# Mutating a minibinder against ribosomal protein bS6

An open sheet face offers a binder no deep pocket to fill. On bacterial small ribosomal subunit protein bS6, the site combined such a face with neighbouring loops and the flank of a helix. Aromatic and aliphatic side chains lay among charged ones, so a partner had to cover nonpolar surface without stranding polar groups.

Target sequence: MREYELMCVVHPDLDENALSEMVKRISGWVTDNGGTVLKADVWGKRQLAYPIRKQKQGQYVLFQVNMAPSTGAILERNLRFQEPILRFLLSVK

Starting minibinder, 93 residues: SEREAIRRYLERVRRFRERLKRKIERGEDVKLSKNFYYQLLVVLDGDVGSLEIFQPRKGGTKKNIVVPADKEHLDSLLRIVEKAIEVLERELQ

Predicted starting complex, target first:
Amino acid sequence: MREYELMCVVHPDLDENALSEMVKRISGWVTDNGGTVLKADVWGKRQLAYPIRKQKQGQYVLFQVNMAPSTGAILERNLRFQEPILRFLLSVK
Amino acid sequence: SEREAIRRYLERVRRFRERLKRKIERGEDVKLSKNFYYQLLVVLDGDVGSLEIFQPRKGGTKKNIVVPADKEHLDSLLRIVEKAIEVLERELQ
Repeated sequence: MREYELMCVVHPDLDENALSEMVKRISGWVTDNGGTVLKADVWGKRQLAYPIRKQKQGQYVLFQVNMAPSTGAILERNLRFQEPILRFLLSVK
Repeated sequence: SEREAIRRYLERVRRFRERLKRKIERGEDVKLSKNFYYQLLVVLDGDVGSLEIFQPRKGGTKKNIVVPADKEHLDSLLRIVEKAIEVLERELQ
């Protein structure tokens, strides 16, 4: 078990309910694989440094998680299939 | 334009790198906005396990991150900055 930080940049057009469901889904991938979500911090819309998929803004969500590295690989794989996720970064704390 | 936005951001990151190098020499904590920090991470586009990202250890604010003046934290931030510069330079070619 190690602590990780996951930053997700989500499409700005997801409404509050859709964003909440995305947060729950991501959290579920962690907990279903033996990890713990320590914090999920929704920052809201912020200006991107430059456009990504023609979006000038993104919704930032910061997760702090405790999980095995093998869970991290599963999480990364699942995140790549989520159309509304513009970017993500999983890093070891 | 998108290219101009990338060039402007690259210049901003280069200036931050120089400030960071001075802070490293002086053994001083580095303060930066959360928005700027996460914009750097967006440039890195989802690498797993190759970067160490450190959260504030001295009680930063809702808007700011404080990176402690120790080798592990400052070296990690410098790696993030140098990698971001590489990516941005490649985008401008």

All structures and outcomes here were computational predictions, not measurements. Each step mutated the working design, meaning the best one so far, and was compared with it. Residues belong to the binder unless assigned to the target.

## Step 1: Lys34Arg

Lys34, in helix 2, had no steady partner on the target. With arginine there, predicted affinity was essentially unchanged, and the starting design was retained. Arg34 only grazed target Trp43, so exchanging one long cation for another apparently added little.

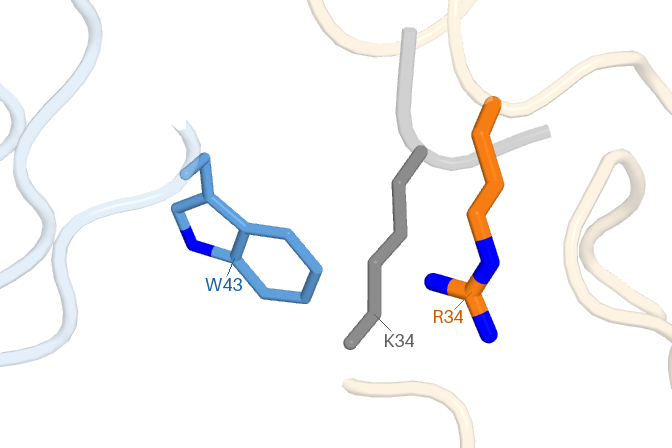
Lys34Arg, with the old side chain in gray, the new one in orange and target Trp43 in blue. Here and below, any dashes link polar atoms that lie close in one sampled model; the discussion ignores those that don't recur across predictions.

## Step 2: Lys34Arg + Asp47Val + Ser50Asp

The same arginine was paired with two mutations in the loop after helix 2. Asp47 had brushed target Leu89 and Leu90, while Lys34 and Ser50 made no lasting contact. The variant scored above the working design and replaced it.

Val47 packed against target Glu76 and Leu90, Asp50 grazed target Val92, and Arg34 stayed free. Gly46 gained a backbone hydrogen bond with target Leu90, and Gln39 and Val48 reached target Leu48 and Leu89 respectively, although Tyr38 left target Met7. The loop may have seated better, but no single mutation could be credited.

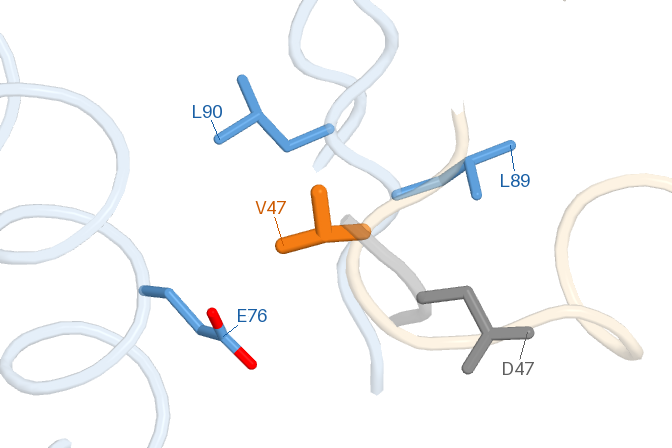
Asp47Val with target Glu76, Leu89 and Leu90.

## Step 3: Val48Ile

In the loop, Val48 lay against target Leu89 and Ser91, its backbone hydrogen-bonded to that of target Leu90. Isoleucine made a far poorer predicted binder and was dropped. The complex could no longer be modelled with confidence. Possibly the paired backbones left little room for an extra carbon unless the loop moved.

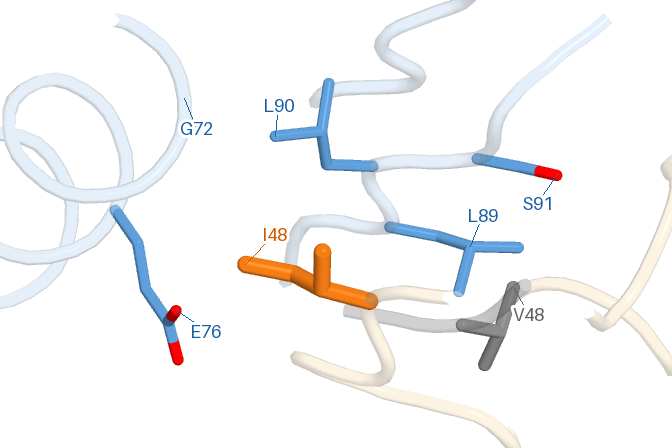
Val48Ile with target Glu76, Leu89, Leu90 and Ser91.

## Step 4: Glu52Leu

Further along the loop, Glu52 lightly touched target Glu5 and Ser91. The modelled interaction got weaker, so glutamate stayed. Leu52 packed against target Val92, but Gly46 lost its bond to target Leu90 and Val47 lost its packing. The new nonpolar contact seemed to come at the expense of the preceding stretch of loop.

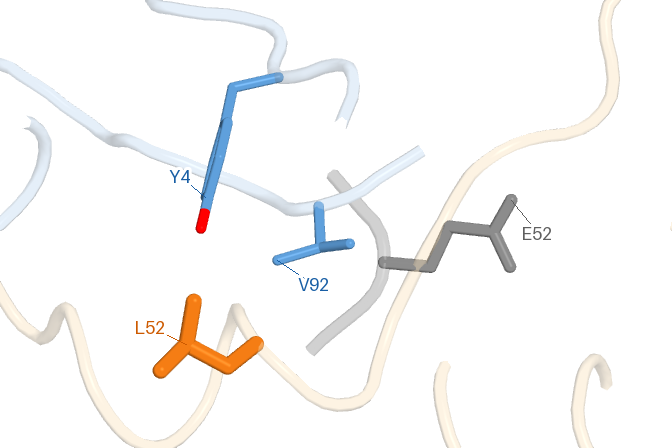
Glu52Leu with target Tyr4 and Val92, the old binder laid onto the new pose.

## Step 5: Tyr9His

Tyr9, in helix 1, rested on target Ala49. Predicted affinity was higher with histidine, which was carried forward. His9 contacted both Ala49 and Tyr50 of the target, while Gln39 lost its packing on target Leu48. The smaller ring may have fitted more easily beside this target loop.

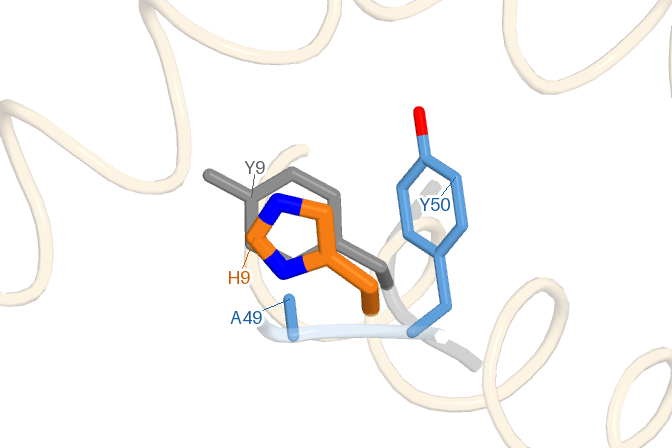
Tyr9His with target Ala49 and Tyr50.

## Step 6: Ile6Lys + Asn35Asp + Val42Thr

Ile6, in helix 1, leaned on target Tyr50. In helix 2, Asn35 skimmed target Arg46 and Val42 packed against target Tyr60. Together the mutations gave a better predicted binder, the new working design.

Lys6 kept the contact with target Tyr50, and Asp35 formed a salt bridge with target Arg46. Thr42 hydrogen-bonded to target Tyr60 and engaged target Arg87 through packing and a backbone hydrogen bond. Asp45 also gained a salt bridge with target Arg80. Better polar pairing plausibly helped, since threonine adds a hydroxyl within valine's shape, but the contributions were not separated.

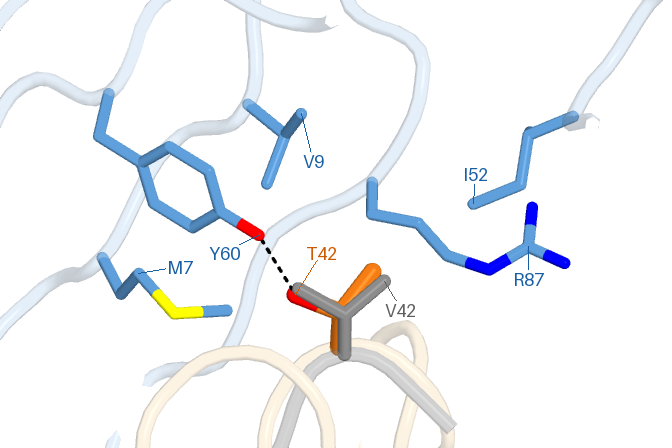
Val42Thr among target Met7, Val9, Ile52, Tyr60 and Arg87.

## Step 7: Thr42Ile + Gly46Glu + Gln55Ile

All three original residues made hydrogen bonds: Thr42 with target Tyr60 and Arg87, Gly46 with the backbone of target Phe88, and loop residue Gln55 with target Glu5. The variant scored far below the working design and was discarded.

Those bonds disappeared, as did the Asp45 salt bridge. Ile42 packed against target Val9 and Leu48, while Glu46 and Ile55 merely brushed the former partners. The new packing probably could not repay so many lost polar contacts.

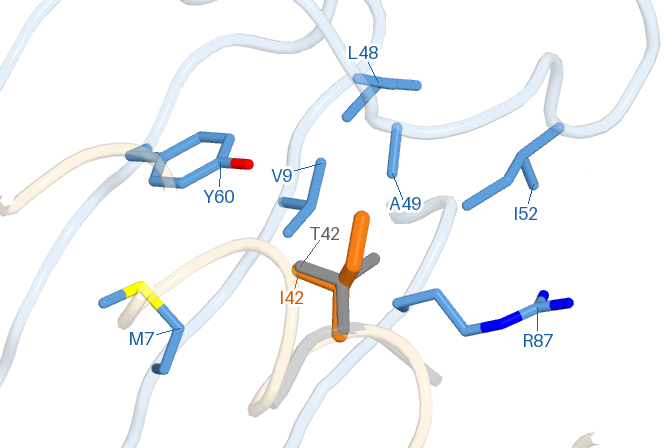
Thr42Ile with target Val9, Leu48, Tyr60 and Arg87.

## Step 8: Ala5Val + Leu41Met + Gly46His

Ala5 in helix 1 touched target Tyr50, Leu41 in helix 2 covered target Met7 and Leu89, and Gly46 paired with target Phe88. Predicted affinity was much lower, and nothing was kept. No reliable binding arrangement emerged. A ring in place of glycine could have obstructed backbone pairing, though either helix mutation might also have hurt.

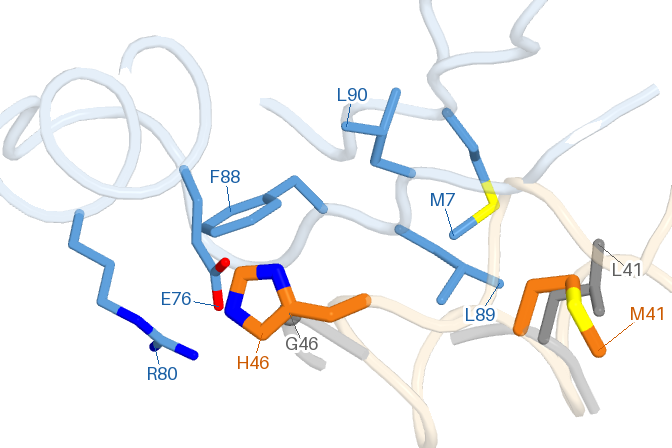
Gly46His and Leu41Met near target Met7, Phe88 and Leu89, the variant laid onto the earlier design's pose.

## Step 9: Arg34Phe + Gly46Trp + Val48Ile

In the working design, Arg34 now lay on target Trp43, Gly46 bonded to target Phe88, and Val48 only grazed target Leu90. The modelled interaction became much weaker, and the set was rejected.

Trp46 lacked the backbone bond, and both new aromatic residues made only glancing contacts. Ile48 packed against target Leu89 and made a backbone hydrogen bond to target Ser91, but Thr42 and Asp45 lost their bonds to target Tyr60 and Phe88 respectively. Added bulk may have displaced the loop, although Val48Ile had already been costly alone.

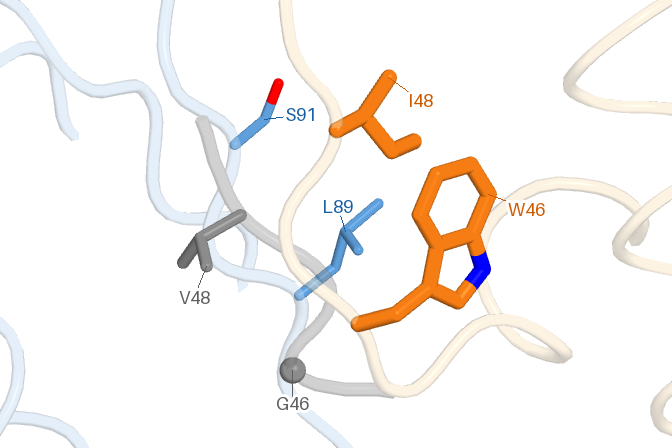
Gly46Trp and Val48Ile with target Leu89 and Ser91, the old binder laid onto the new pose.

## Step 10: Ala5Glu + Tyr38Phe + Gly46Glu

Ala5 sat against target Tyr50, Tyr38 in helix 2 against target Trp43 and Tyr60, and Gly46 against the backbone of target Phe88. This combination was a far poorer predicted binder and was set aside. Its placement was too uncertain for contacts to be read. Losing glycine was again a suspect, alongside a new charge at position 5 and a missing hydroxyl at 38.

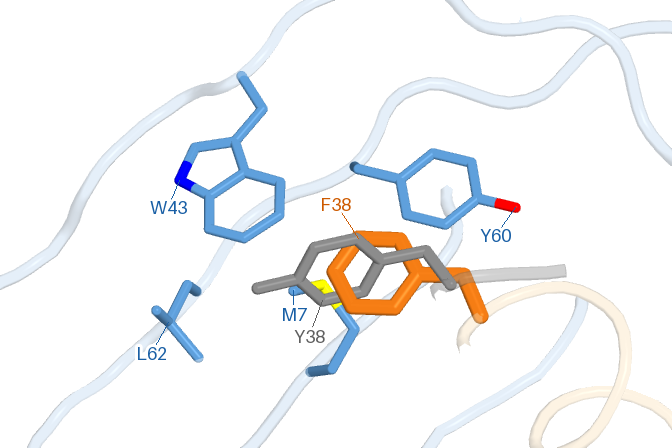
Tyr38Phe with target Met7, Trp43, Tyr60 and Leu62.

## Step 11: Arg34Lys + Val47Asp

Two positions reverted to their starting residues. Arg34 had packed against target Trp43, and Val47 by now only brushed target Leu90. The variant scored level with the working design, which stayed in place.

Lys34 preserved the packing, and Asp47 had no steady partner. Tyr38 gained a hydrogen bond to target Glu5 and Glu52 a salt bridge with target Arg2, while Asp45 lost its bridge. Neither Arg34 nor Val47 appeared essential in this background, a caution against crediting step 2 to valine's packing.

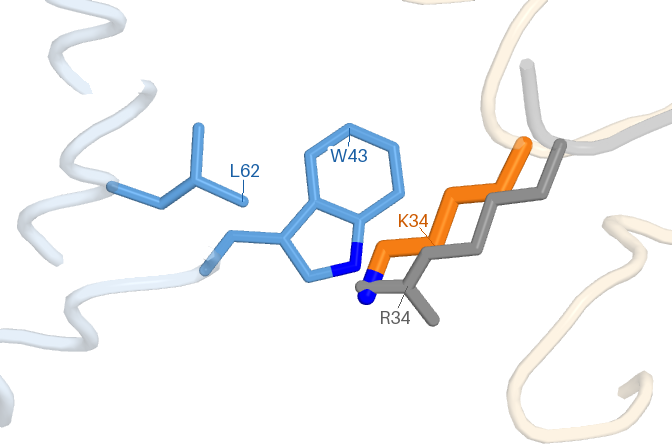
Arg34Lys with target Trp43 and Leu62.

## Step 12: Leu40Ile + Thr61Asn

Neither Leu40 in helix 2 nor Thr61 in the loop made sustained contact with the target. The modelled interaction got stronger, and both mutations joined the working design.

The new residues had no steady target contacts either. Elsewhere, Arg34 gained a salt bridge with target Asp41 and Thr42 packed against target Val9, while Asp45 lost its bridge to target Arg80. An indirect adjustment of the binder was possible, but the contacts did not establish a cause.

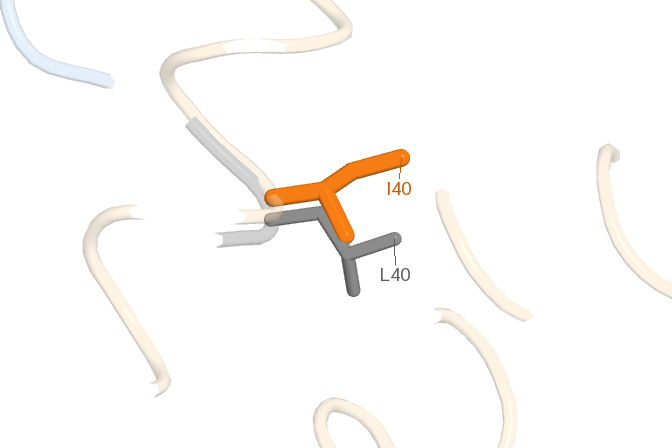
Leu40Ile, with no target residue near enough to be drawn.

## Step 13: Gln39Tyr

Gln39, in helix 2, hydrogen-bonded to the backbone of target Gln47 and packed against target Leu48 and Ala49. Tyrosine scored far below glutamine and was not adopted. No trustworthy pose was found. A large, rigid ring probably could not reproduce the slender amide's fit against this target loop.

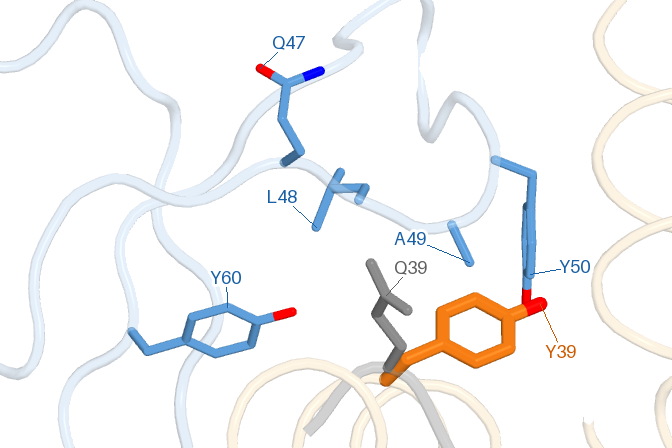
Gln39Tyr with target Gln47, Leu48 and Ala49, the variant laid onto the earlier design's pose.

## Step 14: Lys6Leu

Lys6 lay against target Tyr50 from helix 1. With leucine, predicted affinity was lower, so lysine remained. Leu6 touched the same ring, leaving the contacts unable to explain the difference. Lysine's flexibility or its positive charge may have suited this aromatic neighbour better.

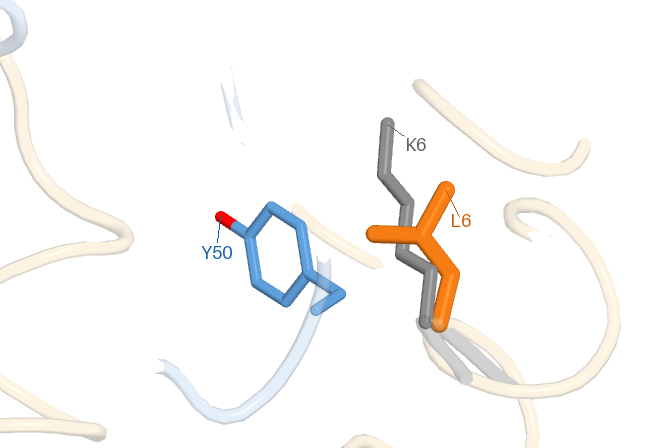
Lys6Leu beside target Tyr50.

## Step 15: Gly46Ile + Asp50Val + Lys62Leu

Among these loop residues, Gly46 now paired with the backbones of target Phe88 and Leu90, Asp50 grazed target Val92, and Lys62 grazed target Trp43. The result was a much poorer predicted binder, which was discarded. It could not be placed reliably. Branching beside the backbone at position 46 may have disrupted pairing, though the other mutations could have contributed.

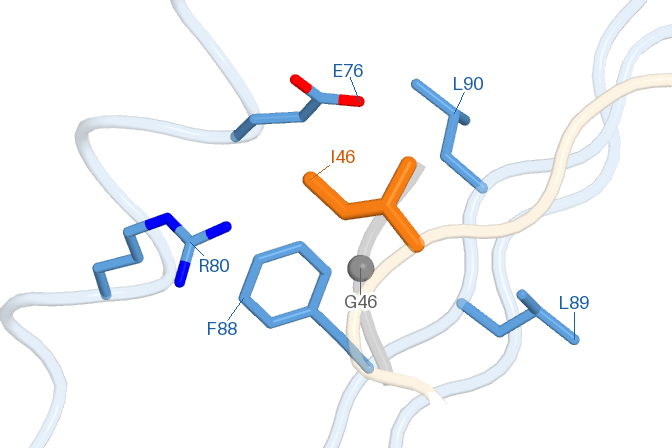
Gly46Ile with target Glu76, Arg80, Phe88, Leu89 and Leu90.

## Step 16: Leu51Glu

Loop residue Leu51 made a backbone hydrogen bond to target Ser91. Predicted affinity hardly moved, and leucine was retained. Glu51 had no stable contact. Tyr38 and Gln55 gained contacts with target Glu5, and Phe54 with target Val92, while Gln39, Thr42 and Gly46 each gave up an interaction. Gains and losses may have cancelled.

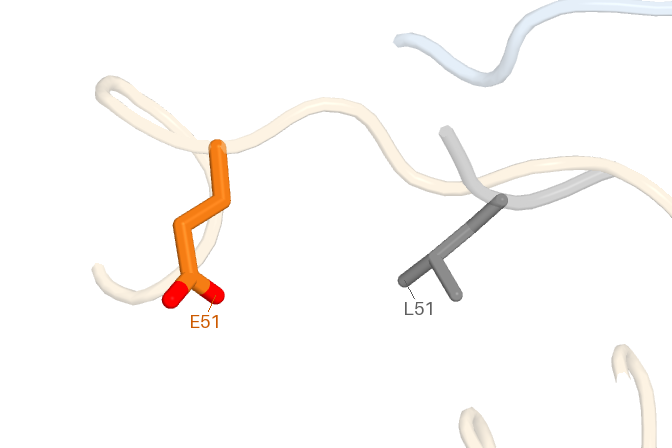
Leu51Glu, the old binder laid onto the new pose, with no target residue near enough to be drawn.

## Step 17: Lys6Ile + Tyr38Phe + Gln39Glu

Lys6 touched target Tyr50, Tyr38 spanned target Met7, Trp43, Tyr60 and Leu62, and Gln39 held the target's Gln47 to Ala49 segment. The modelled interaction got far weaker, and the working design stood.

Ile6 kept its contact, but Phe38 lost target Leu62 and Glu39 retained only target Ala49. The Arg34 salt bridge and the packing of Thr42 on target Val9 also went. Charged glutamate cannot donate a hydrogen bond to a backbone carbonyl as glutamine can, a plausible cause that was not isolated.

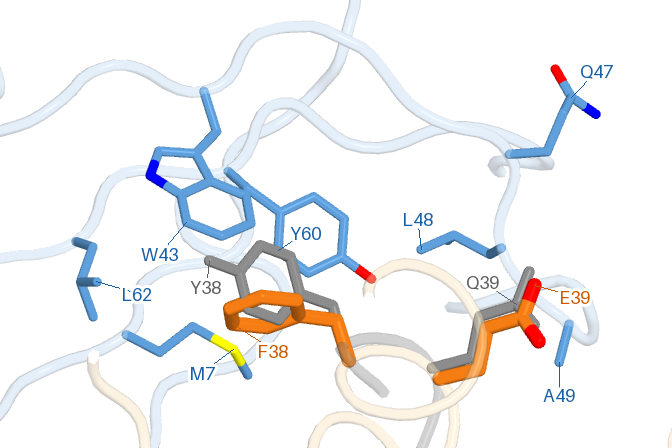
Tyr38Phe and Gln39Glu with target Met7, Trp43, Gln47, Ala49, Tyr60 and Leu62.

## The final design and what the target favored

The best design came from step 12 and scored far above the start. It carried Ile6Lys + Tyr9His + Lys34Arg + Asn35Asp + Leu40Ile + Val42Thr + Asp47Val + Ser50Asp + Thr61Asn.

Final sequence: SEREAKRRHLERVRRFRERLKRKIERGEDVKLSRDFYYQILTVLDGVVGDLEIFQPRKGGNKKNIVVPADKEHLDSLLRIVEKAIEVLERELQ

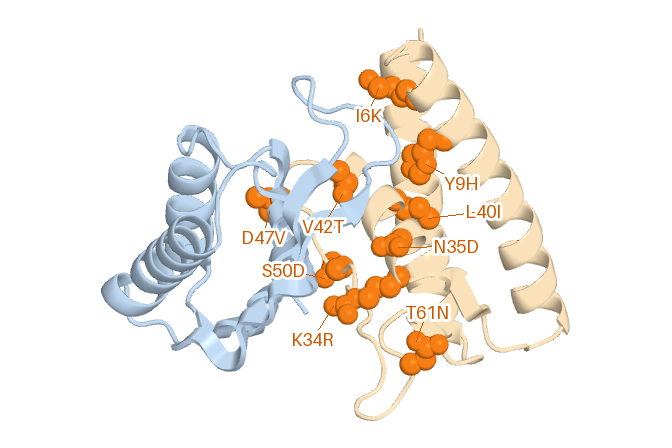
The final complex, with the target in pale blue, the binder in pale orange and side chains that differ from the start as orange spheres.

The predictions favored a helix 2 that covered the sheet with aromatic and aliphatic groups: Tyr38 over target Met7, Trp43, Tyr60 and Leu62, and Leu41 over target Met7 and Leu89. Polar residues bordered them, with Gln39 bonding to the target backbone, Asp35 facing target Arg46 and the small Thr42 meeting target Arg87. Position 34 accepted lysine or arginine. Around target Tyr50, histidine was preferred to tyrosine at position 9, and lysine to leucine at 6.

Along the target strand from Phe88 to Ser91, the predictions favored close backbone pairing through Gly46 and Val48, while positions 47 and 51 tolerated acidic residues. Every variant lacking Gly46 scored far lower, although each carried other mutations too. The changes to avoid, by these predictions, were a side chain at 46, isoleucine at 48, leucine at 52 and the loss of the glutamine amide at 39.